# Designing a minibinder against the acetyltransferase Pat

Target, bacterial acetyltransferase Pat: MLAARIEMMQQMPIFGAIGAEAIEFLLAPAPLVTVRGGDFFFREGDPAASMFVLETGHVTVSKSWQGHELLLRRFAPGDCFGEMALLDLFPRSASVRADEDCDAIELTPENLYRLFERDAEQFALIQMNIGREMSRRLRATDELLFRARMGETLEAPQRIARAS

Starting binder: MDKREIFQILTAILNQIFITAYESGFSEEEIKELKKRIVEELKGVDNEEAIRRIIFLARNFKNKKIRELVEEVLREYL

Folding the sequences together gives this model.
């Protein structure tokens, strides 16, 4: 693992204030996940298994509506998704598709269990960072809804091709 | 309760505490103090004791939303 990669990750919101040793420990067993443009990280209804932290590329979050997929939001490098896999056993609530070739870090419950056993303090800090990001996303969604109700046009969910 | 279940409960509680704190308008200072208290409760203890300490802390928050959310989480897992 290159030290420069660890420093870059420490600047991502989810890894804020996380020590380099903890990041290295998390990444040592984590495979590099590459998803080609047009392919899915996971689909709505899949068993929840991992969360992902996007390193390169962009992804689109969508849900099915009457046989069509509707765009909910996009994520960019540094964003995380699929984090509900760490909290419960509910199936994926939305689909996540790579808009282009993407590289991501896959974090599993087991990777985080091992961090918790080794350094519960660092584990708690990551969970707190996830909470902050989820609150930020909720606030952004509320702002989008407010603008739509005031008649402002923002990128509305788009009808996309039916998921296979 | 096995170690995985204990870990999932702890994870759910911690995430919900911070989501609720941010949504309730906690200042950055209040978030920092909350983080410090949680981290202190986790030092030197095993998973089961950590859960007990975090549950006790959360149940005694002044903020009613945090208390109610913790009870919802506990009902799902316990």
């Amino acid at each position: 693992m290159l030290a420069a990669r660890i420093e870059m990750m420490q600047q991502m919101p989810i890894f804020g204030a996380i020590g380099a040793e903890a990041i290295e420990f998390l990444l040592a067993p984590a495979p590099l996940v590459t998803v080609r443009g047009g392919d899915f990280f996971f689909r709505e209804g899949d068993p929840a298994a991992s969360m992902f932290v996007l390193e390169t590329g962009h992804v689109t979050v969508s849900k099915s509506w009457q046989g069509h997929e509707l765009l909910l939001r996009r994520f960019a490098p540094g964003d995380c998704f699929g984090e509900m896999a760490l909290l419960d056993l509910f199936p994926r609530s939305a689909s996540v598709r790579a808009d282009e070739d993407c590289d991501a870090i896959e974090l599993t419950p087991e990777n985080l269990y091992r961090l918790f056993e080794r350094d519960a303090e660092q584990f708690a800090l990551i969970q707190m960072n996830i909470g902050r990001e989820m609150s930020r996303r909720l606030r952004a969604t509320d702002e989008l809804l407010f603008r739509a109700r005031m008649g402002e046009t923002l990128e509305a969910p788009q009808r996309i091709a039916r998921a296979s | 309760m096995d170690k995985r279940e204990i870990f999932q409960i702890l994870t759910a509680i911690l995430n919900q505490i911070f989501i609720t704190a941010y949504e309730s308008g906690f200042s950055e200072e209040e978030i920092k103090e909350l983080k410090k208290r949680i981290v202190e409760e986790l030092k030197g203890v095993d998973n089961e004791e950590a859960i007990r300490r975090i549950i006790f802390l959360a149940r005694n928050f002044k903020n009613k939303k945090i208390r109610e959310l913790v009870e919802e989480v506990l009902r799902e897992y316990l």

Every structure and binding effect described here is a computational prediction, not a measurement.

## Step 1

Binder Val39, in helix 2, rests against target Glu121. What does Val39Lys do?

Predicted affinity falls, and the baseline stays. The variant has no reliable pose, so the cause is unclear, but an opposite charge near Glu121 does not appear to make up for losing the compact valine.

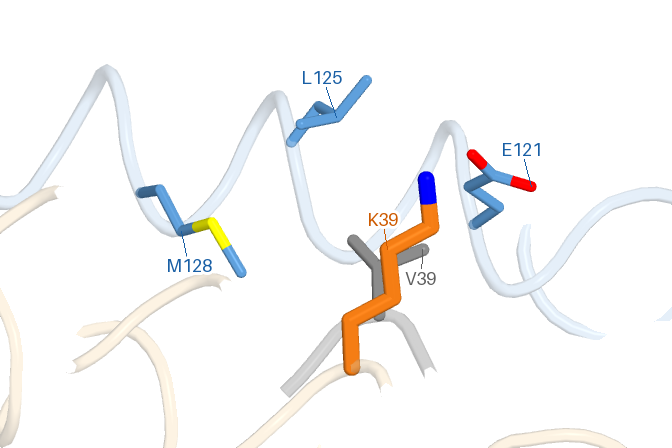
Val39Lys laid onto the baseline pose near target Glu121, Leu125 and Met128, with the old side chain gray, the new one orange and target residues blue. Only one of the repeated predictions is pictured each time, with dashes for its possible hydrogen bonds; a bond that most other predictions lack is treated as absent in the text.

## Step 2

In binder helix 1, Gln8 grazes target Leu87 and Leu89, Leu10 meets target Phe116, and Leu14 meets target Ala124 and Gln127. How do Gln8Met, Leu10Tyr and Leu14Ile fare together?

They give a poorer predicted binder, with uncertain placement. The larger tyrosine or the differently branched isoleucine may fit badly, but neither is tested alone.

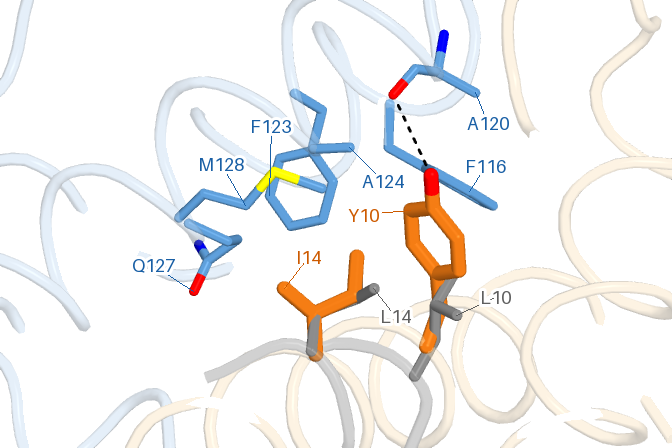
Leu10Tyr and Leu14Ile near target Phe116, Ala124 and Gln127.

## Step 3

Binder Thr11, in helix 1, lightly touches target Leu86, Leu87, Phe123 and Gln127. What follows from Thr11Asp?

The modelled interaction gets weaker, and no dependable pose emerges. Burying a negative charge among largely nonpolar neighbors is probably costly.

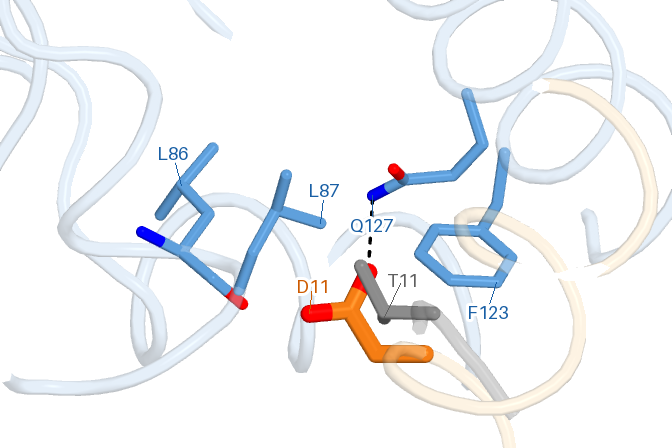
Thr11Asp among target Leu86, Leu87, Phe123 and Gln127.

## Step 4

Binder Phe7, in helix 1, sits against target Leu112, Tyr113, Phe116 and Phe123. What is the effect of Phe7Met?

It is predicted to impair binding, and the pose becomes uncertain. Methionine is hydrophobic too, but may be too flexible to replace a ring here.

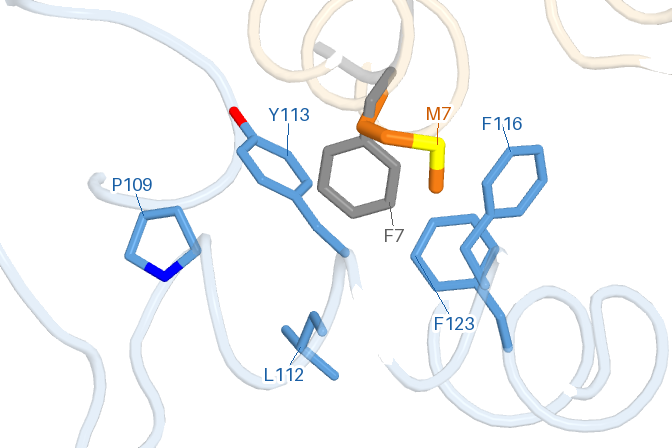
Phe7Met laid onto the baseline pose near target Leu112, Tyr113, Phe116 and Phe123.

## Step 5

Binder Asn15, in helix 1, touches target Leu87. What does Asn15Thr change?

Predicted affinity stays about level, so the baseline is kept. Threonine still touches Leu87 and adds a hydrogen bond to target Gln127, which may only repay the cost of shedding water.

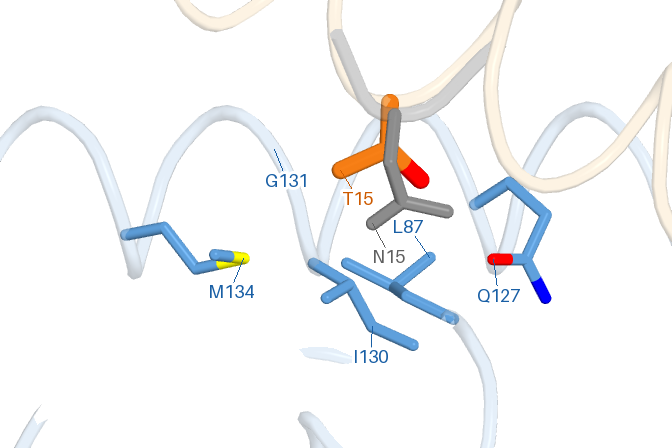
Asn15Thr near target Leu87 and Gln127.

## Step 6

Along binder helix 1, Lys3 grazes target Glu117, Phe7 occupies the patch around target Tyr113, Leu10 meets target Phe116, and Ile19 meets target Gly131 and Met134. What comes of Lys3Arg, Phe7Arg, Leu10Ile and Ile19Val?

The set is predicted to destabilize the complex, leaving no trustworthy pose. A charge in the hydrophobic patch is a plausible cause, though the other mutations may contribute.

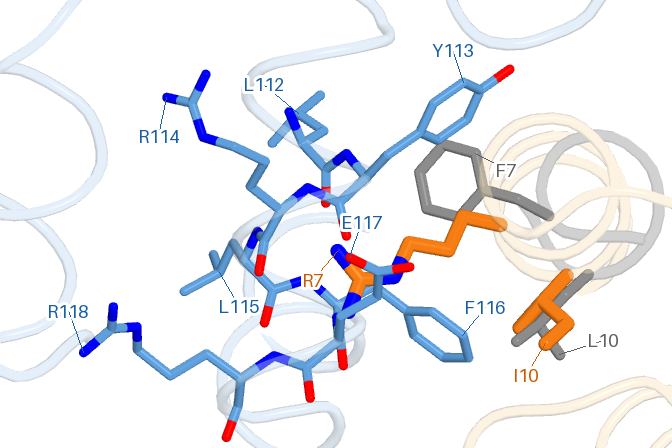
Phe7Arg and Leu10Ile laid onto the baseline pose near target Leu112, Tyr113 and Phe116.

## Step 7

Binder Phe7 contacts target Leu112, Tyr113, Phe116 and Phe123. How does Phe7Leu compare?

Predicted binding is essentially unchanged, and the baseline stands. Leucine retains only Tyr113 and Phe123, suggesting that a branched hydrophobic side chain can suffice in this design.

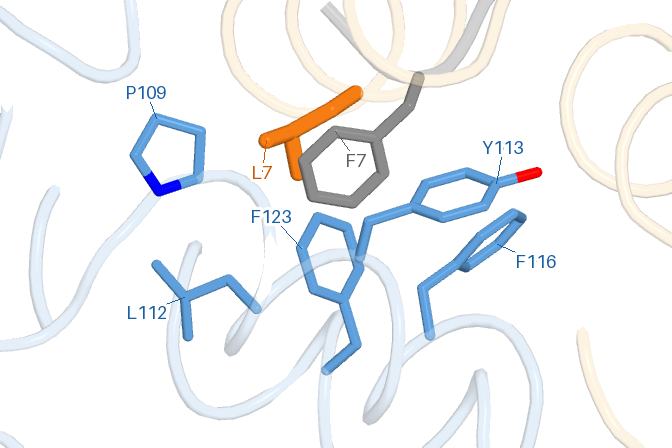
Phe7Leu near target Leu112, Tyr113, Phe116 and Phe123.

## Step 8

Binder Phe7 still lies against the same target patch. What about Phe7Glu?

Predicted affinity drops, and the binder cannot be placed with confidence. A carboxylate probably gives up favorable hydration and gains little from these nonpolar surfaces.

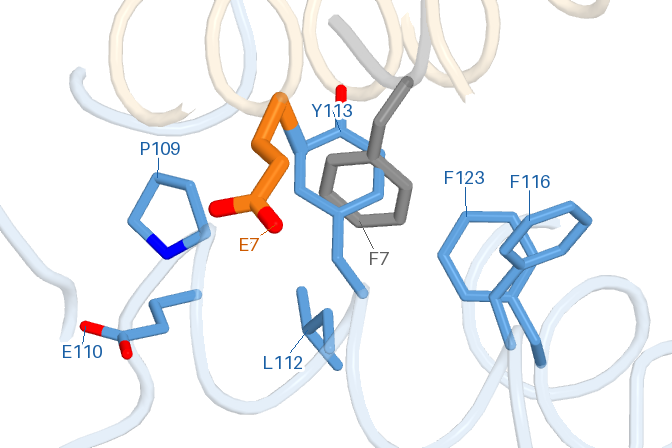
Phe7Glu near target Leu112, Tyr113, Phe116 and Phe123.

## Step 9

Besides Phe7 in its patch, the binder has Tyr22 of helix 1 against target Arg132 and Ser135, and loop residue Lys43 grazing target Glu121. What do Phe7Val, Tyr22Phe and Lys43Arg do together?

The modelled interaction gets stronger, and this variant becomes the baseline. Val7 touches target Pro109, Leu112 and Tyr113, while Phe22 lies on target Met128, Gly131 and Arg132. Arg43 makes no lasting contact, and binder Asn47 gains a hydrogen bond to Tyr113. Losing the hydroxyl may let ring 22 settle on a less polar surface, but no mutation can be credited alone.

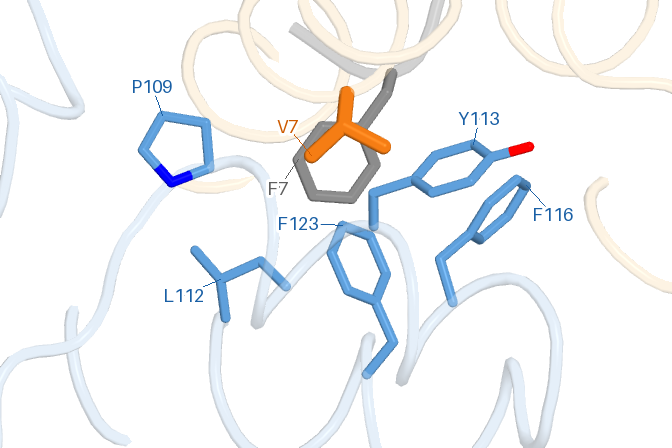
Phe7Val near target Pro109, Leu112 and Tyr113.

## Step 10

Binder Lys3 now touches target Tyr113, to which binder Asn47 of helix 3 hydrogen-bonds. Binder Leu10 meets target Phe116 and Phe123. What results from Lys3Tyr, Leu10Trp and Asn47Ile?

This is a much poorer predicted binder, without a reliable pose. Tryptophan may crowd the interface, and isoleucine cannot make the asparagine's side-chain hydrogen bond.

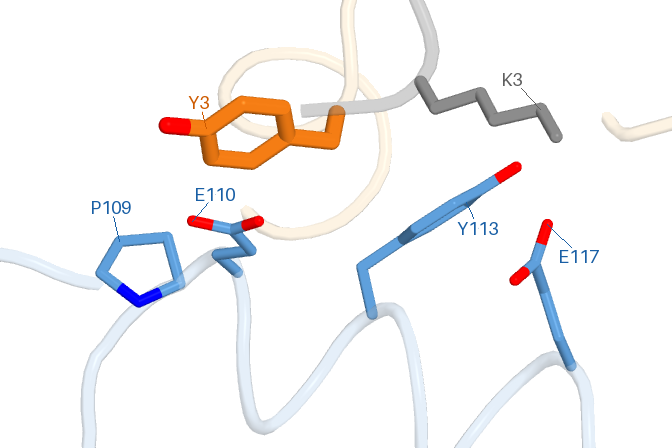
Lys3Tyr near target Glu110, Tyr113 and Glu117.

## Step 11

Binder Thr11 meets target Leu86 and Gln127, binder Gln16 has no steady partner, and binder Tyr77 in helix 4 touches target Leu89. How do Thr11Leu, Gln16Tyr and Tyr77Asn fare?

Predicted affinity falls sharply, and the placement is unresolved. Leucine may be too bulky for position 11, or the lost ring at 77 may matter.

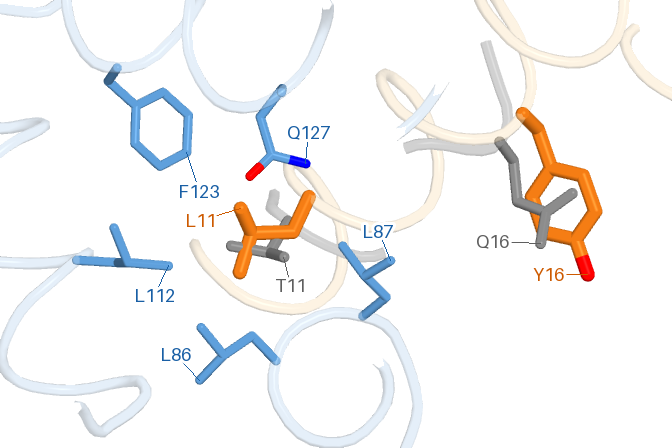
Thr11Leu and Gln16Tyr with target Leu86, Leu87 and Gln127.

## Step 12

Binder Lys3 touches target Tyr113, Thr11 meets target Leu86 and Gln127, Phe18 of helix 1 covers target Gln127 and Met128, and Val39 meets target Glu121. What do Lys3Glu, Thr11Ala, Phe18Trp and Val39Leu do?

They are predicted to impair binding. With a charge reversed, several side chains resized and no dependable pose, the cause cannot be singled out.

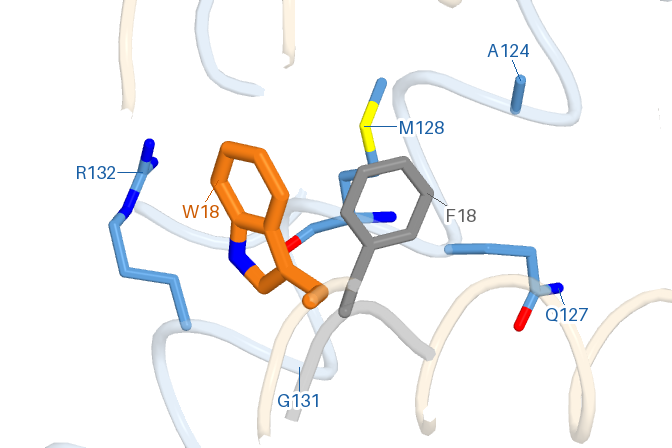
Phe18Trp near target Gln127, Met128 and Gly131.

## Step 13

Binder Val7 touches target Pro109, Leu112 and Tyr113, and Asn15 touches target Leu87 and hydrogen-bonds to target Gln127. Binder Glu23 in helix 1 engages target Ser135 and Leu138 and forms a salt bridge with target Arg139. Binder Lys35 in helix 2 forms another with target Glu121 and touches target Leu125. What follows from Val7Phe, Asn15Val, Glu23Gln and Lys35Gln?

They are predicted to stabilize the complex, and all enter the baseline. The restored Phe7 extends to target Phe116 and Phe123, and Val15 nestles against target Leu87, Gln127 and Ile130. Gln23 hydrogen-bonds to the side chain and backbone of Ser135, while Gln35 stays on Leu125. Both salt bridges go, as do the Asn47 hydrogen bond and the Tyr77 contact, so broader hydrophobic packing may outweigh these losses.

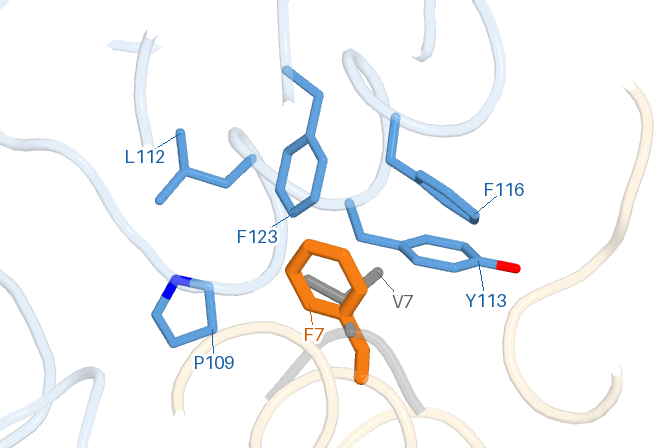
Val7Phe near target Pro109, Leu112, Tyr113, Phe116 and Phe123.

## Step 14

Binder Lys3 hydrogen-bonds to target Tyr113, Phe7 spans its patch, and Ile31 in helix 2 touches target Met128. How do Lys3Arg, Phe7Leu and Ile31Leu compare?

The modelled interaction gets weaker. Arg3 trades the hydrogen bond for a salt bridge with target Glu110, Leu7 misses target Phe116, and Leu31 loses steady contact. Binder Phe22 also leaves target Met128, Gly131 and Arg132, although binder Ile6, Leu10 and Thr11 gain contacts. Since Phe7Leu alone was neutral earlier, the loosening around Met128 may matter more.

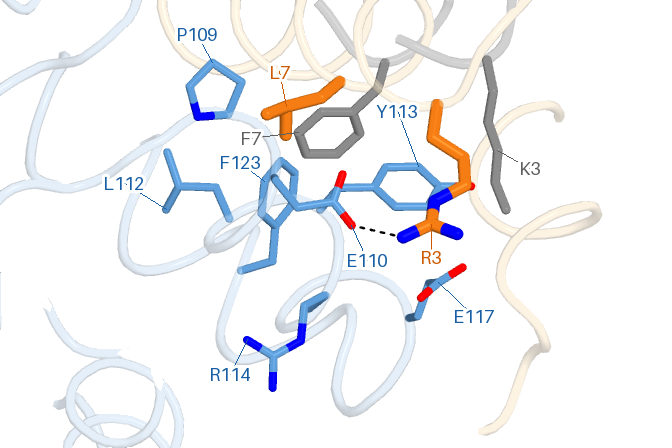
Phe7Leu and Lys3Arg near target Glu110, Tyr113 and Phe123.

## Step 15

Binder Arg4, early in helix 1, has no lasting target contact in the baseline. What does Arg4Met do?

Predicted affinity rises substantially, making this the new baseline. Met4 lies against target Pro109, Glu110 and Tyr113, and binder Leu42 gains contact with target Phe123. This mutation acts alone, and probably helps by replacing a loose, charged side chain with a nonpolar one that covers the proline and tyrosine rings.

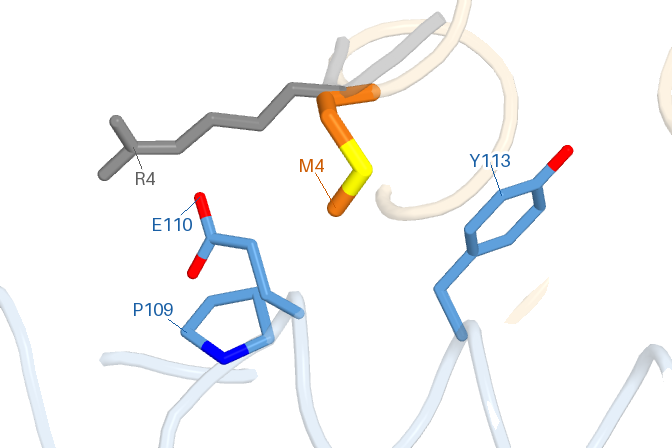
Arg4Met near target Pro109, Glu110 and Tyr113.

## Step 16

Binder Met4 covers target Pro109, Glu110 and Tyr113, while Val15 meets target Leu87, Gln127 and Ile130. Binder Phe18 lies on target Gln127 and Met128, and Val39 on target Glu121. What comes of Met4Leu, Val15Ala, Phe18Leu and Val39Leu?

The modelled interaction gets far weaker, and the binder shifts. Leu4 only grazes Pro109, Ala15 keeps just Leu87, and Leu18 moves to target Met128 and Arg132. Leu39 adds target Leu125 and Met128, but binder Phe22 leaves Met128 and target Gly131. Shape appears to matter beyond hydrophobicity alone.

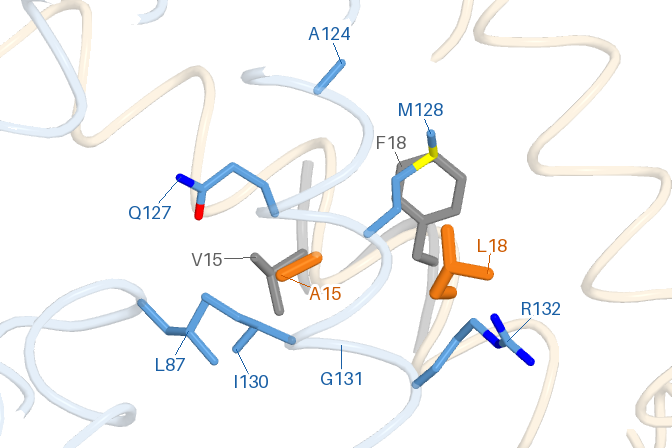
Phe18Leu and Val15Ala near target Leu87, Gln127, Met128 and Ile130.

## Step 17

Binder Lys3 touches target Tyr113, Ala12 of helix 1 touches target Leu87, Phe18 covers target Gln127 and Met128, and Arg43 now forms a salt bridge with target Glu121. What do Lys3Arg, Ala12Ile, Phe18Asn and Arg43Asn do?

They are predicted to impair binding severely. Arg3 and Ile12 keep the same partners. Asn18 still touches Met128 and hydrogen-bonds to the Gln127 backbone, while Asn43 has no steady contact. The new bond probably cannot replace both a broad ring and a salt bridge.

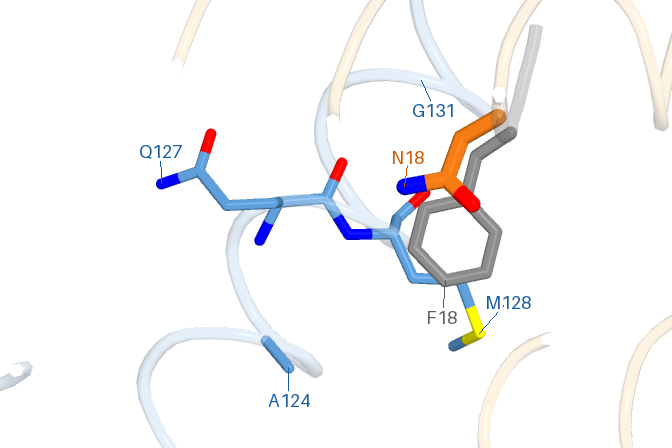
Phe18Asn near target Gln127 and Met128.

## Step 18

Binder Lys3 touches target Tyr113, Leu10 meets target Phe116, and Arg43 pairs with target Glu121. How do Lys3Ile, Leu10Met and Arg43Tyr fare?

The variant is a poorer predicted binder. Ile3 keeps Tyr113 and Met10 adds target Phe123, but Tyr43 finds no lasting partner. Binder Leu42 trades Phe123 for target Ala120, and binder Thr11 and Asn47 gain contacts. The lost salt bridge may be responsible, though it is not tested alone.

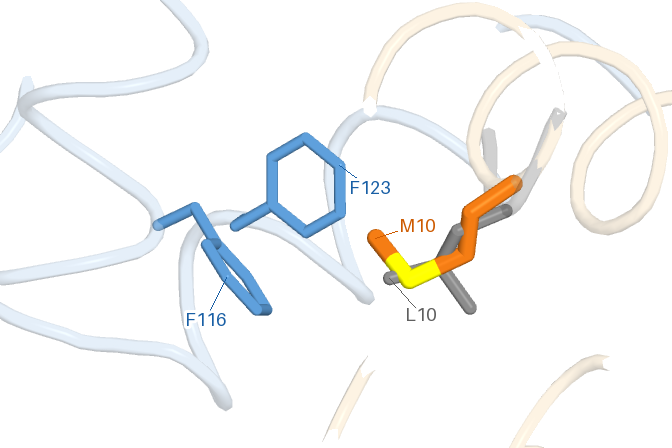
Leu10Met near target Phe116 and Phe123.

## What the predictions favor

The best design comes from step 15 and is a far better predicted binder than the start, with a confidently modelled interface. It carries Arg4Met, Asn15Val, Tyr22Phe, Glu23Gln, Lys35Gln and Lys43Arg.

Final binder: MDKMEIFQILTAILVQIFITAFQSGFSEEEIKELQKRIVEELRGVDNEEAIRRIIFLARNFKNKKIRELVEEVLREYL

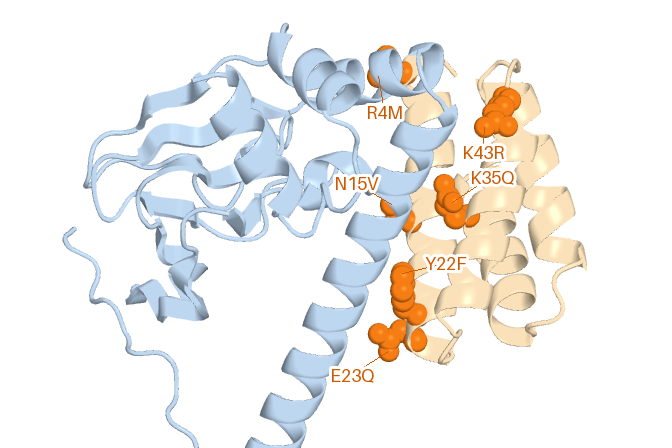
The final complex, with the target pale blue, the binder pale orange and side chains that differ from the start as orange spheres.

The predictions favor a well-fitted hydrophobic face on binder helix 1. Binder Met4, the clearest single gain, joins Phe7 and Leu10 on the target patch of Pro109, Leu112, Tyr113, Phe116 and Phe123. Position 7 also tolerates leucine or valine in some designs. Binder Leu14 and Val15 meet target Gln127, with Val15 reaching target Leu87 and Ile130. Binder Phe18, Ile19, Phe22 and Ile31 cover the stretch from target Met128 to Met134.

At the edges, the favored design keeps polar partners: binder Gln23 for target Ser135 and binder Arg43 for target Glu121. The predictions argue against acidic residues at binder positions 7 and 11, methionine at 7 and lysine at 39. More tentatively, since these changes come only in groups, they discourage large rings at 10, replacing Phe18 and giving up the Arg43 salt bridge.